# Reshaping a minibinder against a GIY-YIG nuclease

The target was a GIY-YIG nuclease family protein from a Nitrospinota bacterium, possibly just one domain of it.

Target sequence: MERSGGLYVVVLSLPRPALIKVGALGKIPFGAGTYMYVGSAIAGLEQRIARHKARQGKKLRWHIDYLRQRAKWMDALTFSPDGGECALARRVVEAVEGEWAYPRFGASDCRCRGHLAHAPGSASRAISALRSLGGRELAKGGGPAPMRVE

Starting binder, 94 residues: SIEKGLEFLKEVLKEVKKKGKDLTDEELAFLIFKLKEKYNKGKISEEFLYVSTQAAISFRDGKPYPKEKLKKVTSEEGKEFAKKAKELFEKYKQ

The two are predicted to dock like this:
């Protein structure tokens, strides 16, 4: 268990409303605005986030993969694993004053409302709210953050 | 309730019929977004939202009522809603 694990929030932007085919869910509606997808990794958090960021070179497997084909990547933040994905998703929806983007999006393994939040506002506003909630910038690969120079 | 769910779907179908083939994906997504808002407020179930969404898309596309896609609907109330949604779909399809 030497690789980092934890929770994360991927921030995407969709500039205009769209109907997007999302695997077995079929075509579903997305409004314009900012989307925040909550996920977790037992290990390999950085690799998981990099996979979500990629549009090409991956098999479309998860609900987020389909949205990512249409939506612009804005950021990803990491969170303490405390409370799990479902609790974090609820806190994210509240923090961004948003709504659930679609019933049970990303929630095939649980019974919660879903793991994708939507807010009509800007990504920068949503990212600020996520940081206030405890979100941290993803560390760059093997490069350390500034060594507490202050 | 089924009756309220059908009222919401009816309004969407009326708008789609009014615009016809000129209705873009973007405009249709906006109309269906109002159904998602009803779901988020607890006014319709997840299954009602699914049925209404697939029906509206097929209606705009000039396709038959999407019976195969709606086999995923398993609850008694959801199945009854889907049956009545089909009647509404056919009524407006003229």
């Amino acid at each position: 268990m030497e690789r980092s694990g934890g929770l994360y929030v991927v921030v995407l932007s969709l500039p205009r409303p769209a109907l997007i085919k999302v695997g077995a869910l079929g075509k579903i509606p997305f409004g314009a605005g900012t989307y925040m997808y909550v996920g977790s990794a037992i290990a390999g958090l950085e690799q998981r986030i990099a996979r979500h960021k990629a549009r090409q070179g991956k098999k479309l497997r998860w609900h987020i993969d389909y949205l990512r084909q249409r939506a612009k990547w804005m950021d990803a933040l990491t969170f303490s694993p405390d409370g799990g994905e479902c609790a974090l998703a609820r806190r994210v929806v509240e923090a961004v004053e948003g709504e659930w983007a679609y019933p049970r999006f990303g929630a095939s393994d649980c019974r919660c409302r879903g793991h994708l939040a939507h807010a009509p506002g800007s990504a920068s506003r949503a990212i600020s709210a996520l940081r206030s909630l405890g979100g941290r910038e993803l560390a760059k690969g093997g490069g350390p953050a500034p060594m507490r120079v202050e | 309730s089924i009756e309220k769910g059908l009222e919401f779907l009816k309004e969407v179908l009326k708008e789609v019929k009014k615009k016809g083939k000129d209705l873009t994906d973007e405009e249709l997504a906006f109309l269906i977004f109002k159904l998602k808002e009803k779901y988020n407020k607890g006014k319709i179930s997840e299954e009602f939202l699914y049925v209404s969404t697939q029906a509206a898309i097929s209606f705009r596309d000039g396709k038959p009522y999407p019976k195969e896609k709606l086999k995923k609907v398993t609850s008694e109330e959801g199945k009854e809603f889907a049956k009545k949604a089909k009647e509404l779909f056919e009524k407006y399809k003229q």

The site on the target combined a strand surface, including A18, L19, K27 and P29, with loops carrying R16, P17, E99 to P103, and R113. The binder faced it mainly with helices 2 and 3. All structures here were modelled, so every effect on binding is a prediction rather than a measurement. Each step altered the baseline, the best design up to that point.

## Step 1: A29F and K36M

Given A29F and K36M, the model expected diminished binding. In helix 2, A29 had nestled against the target's P17, A18 and L19, and K36 against its A101. The variant had no reliable placement. Phenylalanine may have crowded the alanine's space, but the loss of lysine could also have mattered. The baseline stayed.

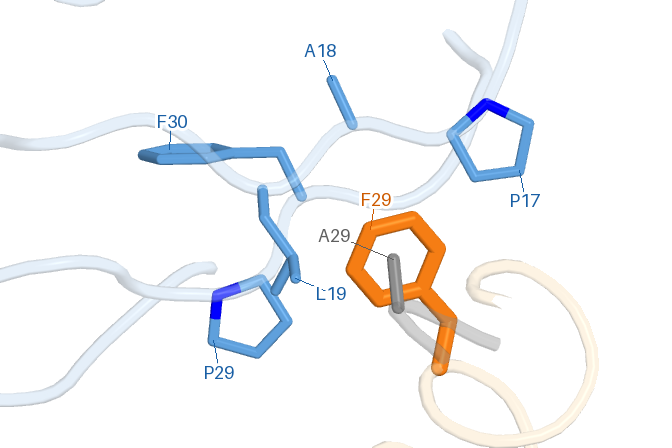
A29F near target P17, A18 and L19, with the old side chain gray, the new one orange and target residues blue. In every panel, a dashed line is a polar contact in that particular model; the discussion ignores those that don't recur across predictions.

## Step 2: E26S and I32Y

With E26S and I32Y, the modelled complex was about as stable as before. Serine kept contact with target P17 but gave up the salt bridge to R16, while tyrosine added target Y102 to the existing P29 contact. Elsewhere, binder A29 lost its packing and binder D61 paired with target K27. Gains and losses may have cancelled, and neither substitution was kept.

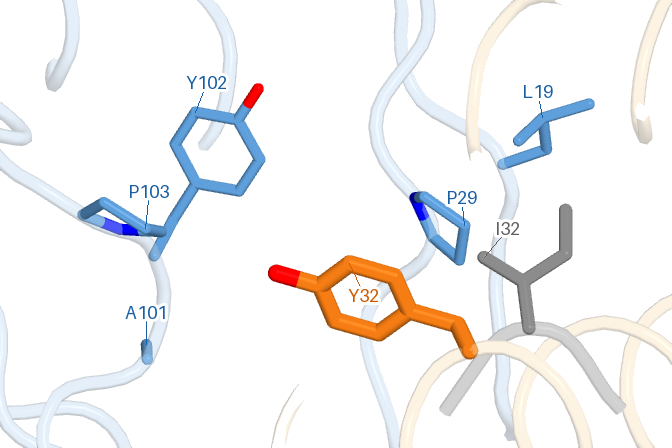
I32Y beside target P29 and Y102.

## Step 3: K69R

K69R was predicted to leave binding essentially unchanged. Neither side chain at this helix 4 position made steady contact with the target, so exchanging one positive charge for another had little to act on. Lysine stayed.

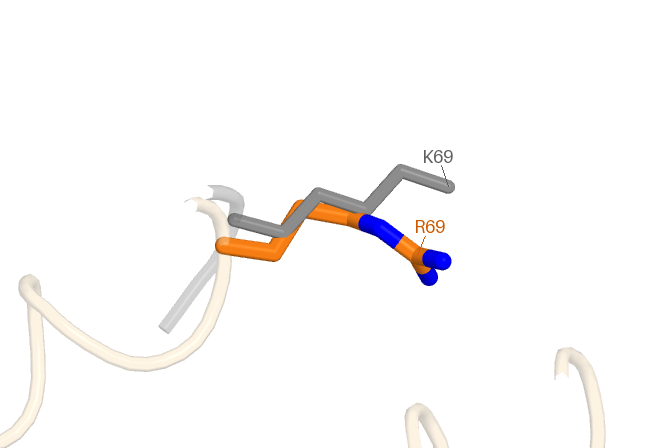
K69R, with no target residue close enough to draw.

## Step 4: K36E and Y50K

Given K36E and Y50K, weaker binding was expected. K36 had rested on target A101, and Y50, in helix 3, had grazed target Y102. No dependable pose emerged. Glutamate might have been repelled by the target's nearby E99, or lysine might have suited the aromatic neighbour poorly. Both were dropped.

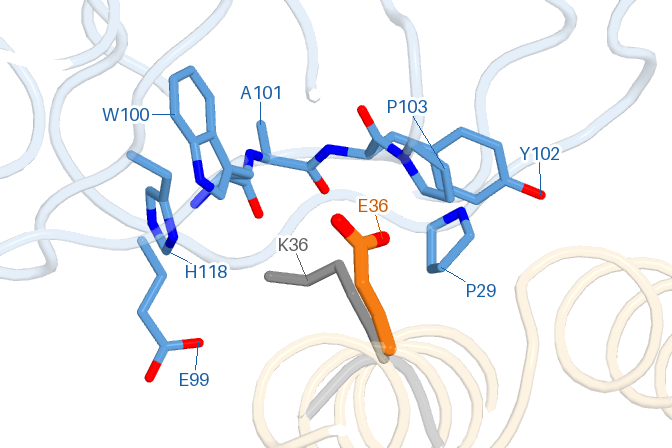
K36E near target E99 and A101, with the variant laid onto the earlier pose.

## Step 5: N40A and F48E

Once the binder acquired N40A and F48E, predicted stability remained about the same. Loop residue N40 had hydrogen-bonded to target E99, R113 and the W100 backbone, whereas alanine only brushed E99. Position 48 had no steady contact in either form. Those hydrogen bonds apparently added little, perhaps because water could replace them. The baseline stood.

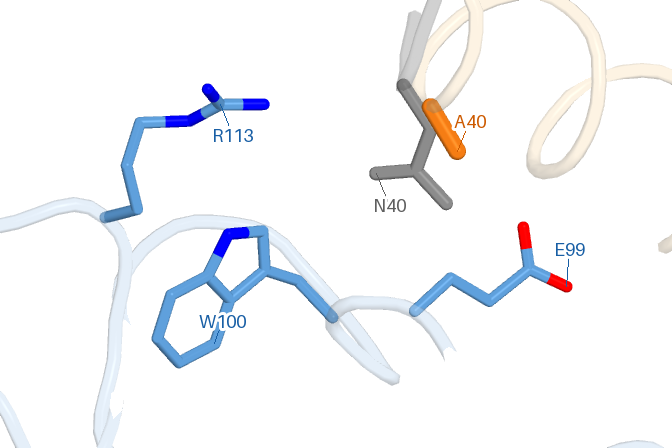
N40A near target E99, W100 and R113.

## Step 6: E26M and L28Y

E26M with L28Y was predicted to make a much poorer binder. E26 had lain against target R16 and P17, forming a salt bridge with the arginine, and L28 had touched target L19. The variant found no convincing pose. Since step 2 had tolerated losing that bridge, awkward hydrophobic bulk at either position seemed a likelier cause. The pair was discarded.

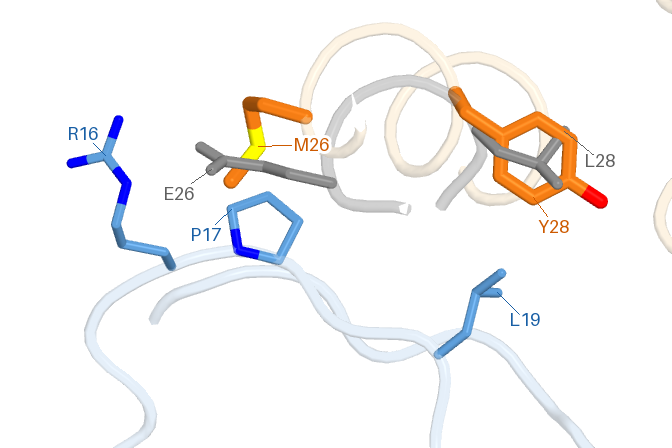
E26M and L28Y near target R16, P17 and L19, laid onto the earlier pose.

## Step 7: K72R

Given K72R, the model expected largely unaltered binding. From helix 4, lysine had just reached target A24; arginine hydrogen-bonded to that residue's backbone and leaned on target L25. Meanwhile, binder Y39 lost its hydrogen bond to target R113, possibly offsetting the gain. K72 was retained.

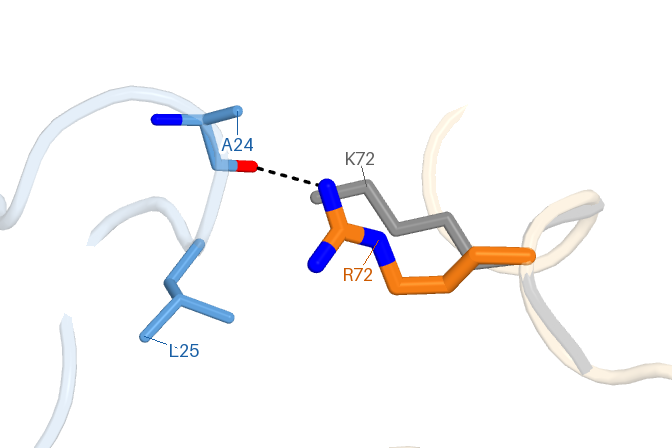
K72R beside target A24 and L25.

## Step 8: E26Y and R60V

With E26Y and R60V, the complex was predicted to be far less stable. Tyrosine replaced the acid facing target R16 and P17, and valine replaced a helix 3 arginine that had skimmed target L19. No trustworthy pose remained. This echoed step 6, again suggesting that position 26 disliked large hydrophobic groups, though R60V could have contributed. Neither was kept.

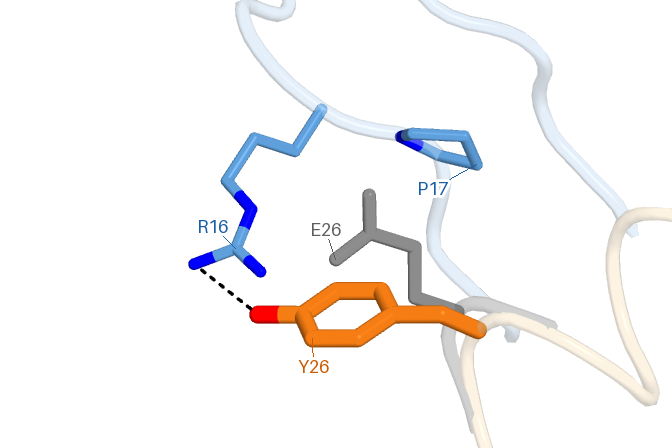
E26Y near target R16 and P17.

## Step 9: E46G

E46G was predicted to make a much better binder. In helix 3, glutamate had pressed against target P103 and R104; glycine only grazed Y102 and P103, and the pose shifted. Binder D25 gained a salt bridge to target K27 and binder F33 reached target P29, while binder E26 and I32 lost packing. Glycine usually destabilizes helices, but removing the side chain may have let the binder settle more favorably. This became the baseline.

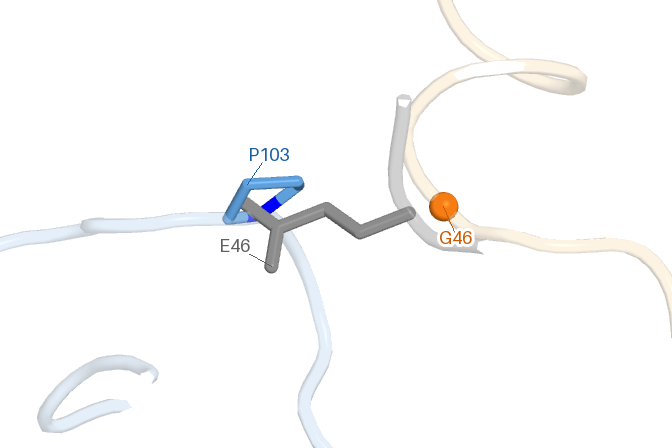
E46G near target P103, with the old binder laid onto the new pose.

## Step 10: E26D and F30E

Given E26D and F30E, the model expected improved binding. E26 had paired with target R16, and the shorter aspartate paired with target R70 instead. Binder position 30, formerly in slight contact with target P17, now packed there and took over the R16 salt bridge. Giving each arginine an acidic partner plausibly helped, and both substitutions were carried forward.

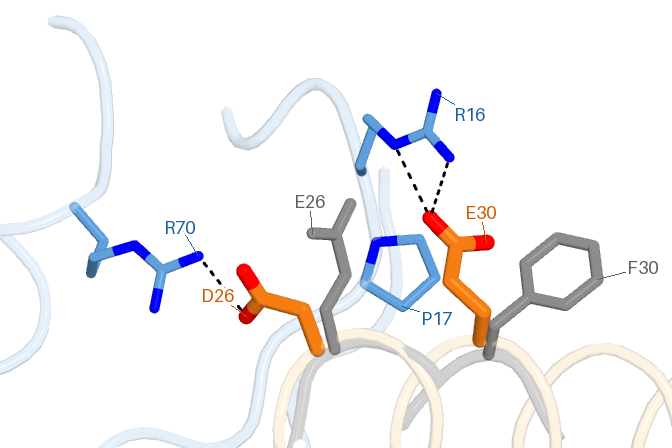
E26D and F30E with target R16, P17 and R70.

## Step 11: D26E and Y39F

With D26E and Y39F, the modelled complex was roughly as stable as the baseline. Glutamate lost the salt bridge to target R70, and position 39 had no steady contact either way. Binder K72 gained contact with target A24. The R70 bridge therefore looked dispensable, hinting that F30E had mattered more in step 10. The baseline was unchanged.

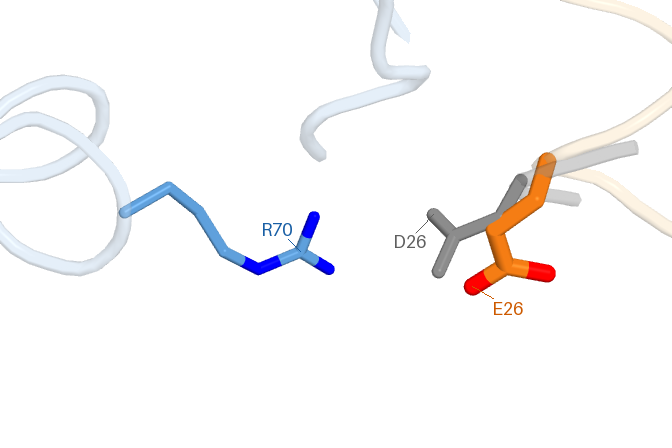
D26E near target R70.

## Step 12: A29W and T53L

A29W with T53L was predicted to weaken the binder greatly. A29 had fitted against target P17, A18 and L19, and T53, in helix 3, against target P29. With both enlarged, the binder could not be placed with confidence. Either side chain might have wedged the surfaces apart, and both were rejected.

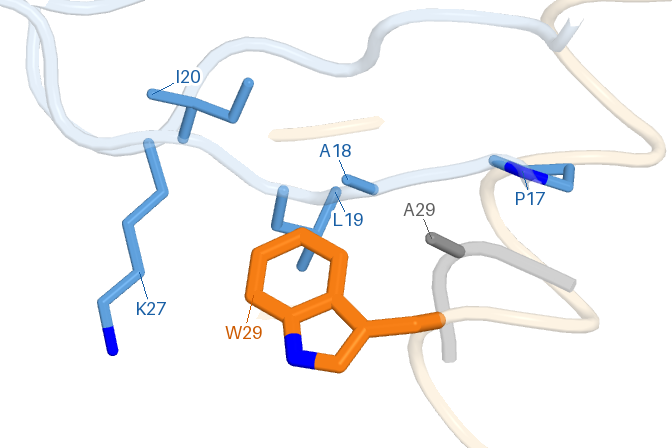
A29W near target P17, A18 and L19, laid onto the earlier pose.

## Step 13: F33Y and E47M

Given F33Y and E47M, expected binding hardly changed. F33, in helix 2, had covered target P17, P29, F30 and G31. Tyrosine lost P17 but hydrogen-bonded to the P29 and G31 backbone. Methionine traded E47's packing on target P103 for glancing contacts along that loop. Either ring seemed acceptable at position 33, and the baseline stayed.

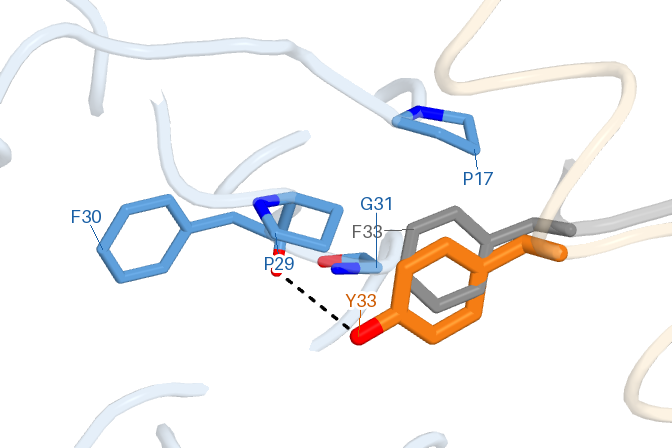
F33Y against target P17, P29, F30 and G31.

## Step 14: G46E and Y50M

With G46E and Y50M, the complex was predicted to be more stable. Where glycine had scarcely met target P103, the restored glutamate lay along W100, Y102 and P103 and formed a salt bridge with R113. Methionine gave up Y50's contact with target I28 and its hydrogen bond to the target L25 backbone, settling on Y102 and P103. Binder D26 also gained a hydrogen bond to the target L19 backbone.

Glutamate thus had different partners than before step 9, perhaps accommodated by the shifted pose and flexible methionine. Neither substitution could be credited alone; together they formed the new baseline.

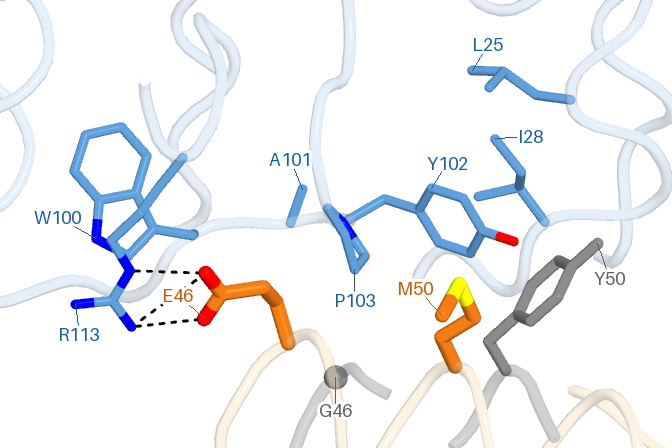
G46E and Y50M near target W100, Y102, P103 and R113.

## Step 15: A29F

A29F alone was predicted to make a far poorer binder. Alanine's close fit against target P17, A18 and L19 gave way to an uncertain pose. This isolated what steps 1 and 12 had suggested: there was probably no room for an aromatic ring. Alanine stayed.

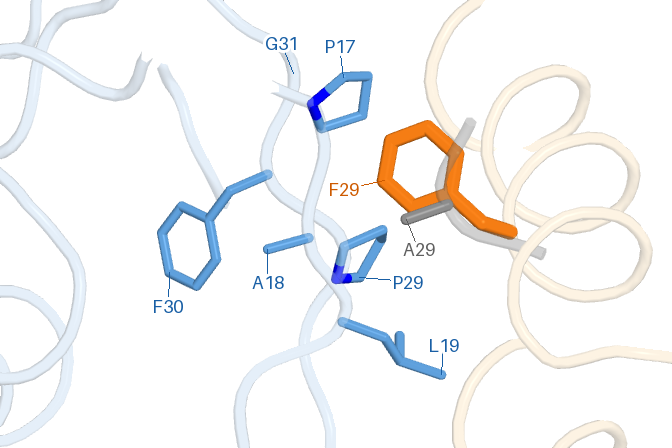
A29F beside target P17, A18 and L19.

## Step 16: D25E and E46Y

Given D25E and E46Y, the model expected diminished binding. At helix 2 position 25, glutamate preserved the contacts with target L19 and K27. Tyrosine kept only target P103, losing W100, Y102 and the R113 salt bridge, which made it the likelier culprit. Binder K36 also lost its bridge to target E99. Neither substitution was kept.

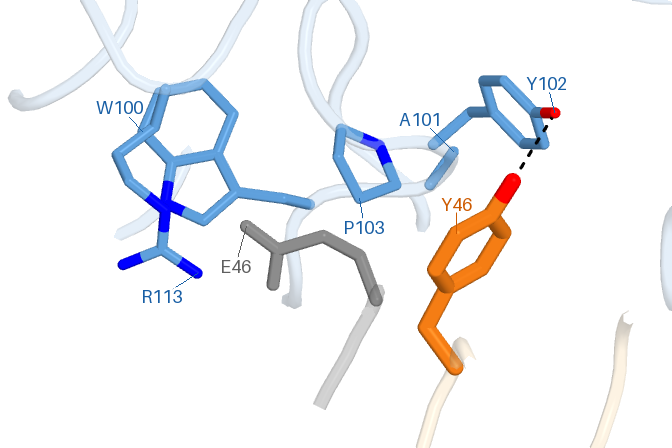
E46Y near target W100, Y102, P103 and R113.

## Step 17: M50Y and I57L

With M50Y and I57L, the predicted complex was less stable. Tyrosine touched target I28 and Y102 but lost P103, while leucine matched the helix 3 isoleucine's contacts with target L19 and K27. Binder D26 lost its hydrogen bond to the target L19 backbone. This supported methionine at position 50 without isolating it, and the baseline held.

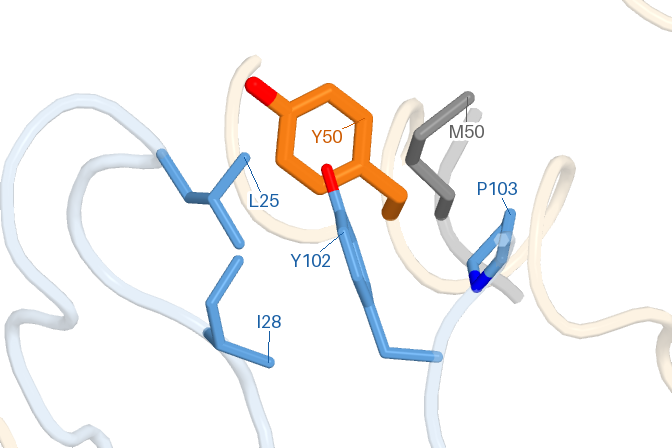
M50Y near target I28, Y102 and P103.

## The resulting design

The step 14 design was best overall, with a confidently modelled interface and far better predicted binding than the start. It carried E26D, F30E and Y50M, position 46 having returned to glutamate.

Final sequence: SIEKGLEFLKEVLKEVKKKGKDLTDDELAELIFKLKEKYNKGKISEEFLMVSTQAAISFRDGKPYPKEKLKKVTSEEGKEFAKKAKELFEKYKQ

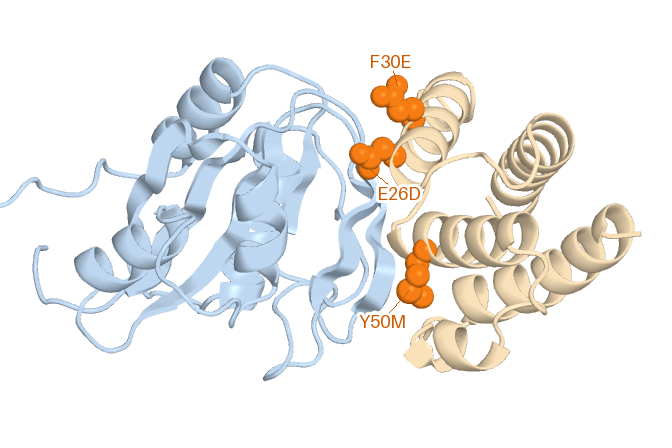
The final complex, with the target pale blue, the binder pale orange and side chains differing from the start as orange spheres.

## What this target wants

On binder helix 2, the predictions favored small A29 against target P17, A18 and L19, and an aromatic residue at 33 over target P29 to G31. Charges complemented this packing: binder D25 met target K27, E30 met R16, and K36 met E99. D26 met target R70, although that bridge seemed optional.

On helix 3, they favored E46 reaching target R113 together with flexible M50 on target Y102 and P103; glycine at 46 had been preferred in the starting context. Binder L49 and T53 covered target P29, and I57 supplied hydrophobic contact with target L19 and K27.

The clearest thing to avoid was an aromatic ring at binder position 29. Large hydrophobic residues at 26, replacing K36, and tyrosine at 46 also accompanied weaker predicted binding, though only in paired substitutions. Changes on helix 4 and extra hydrogen bonds offered little predicted gain.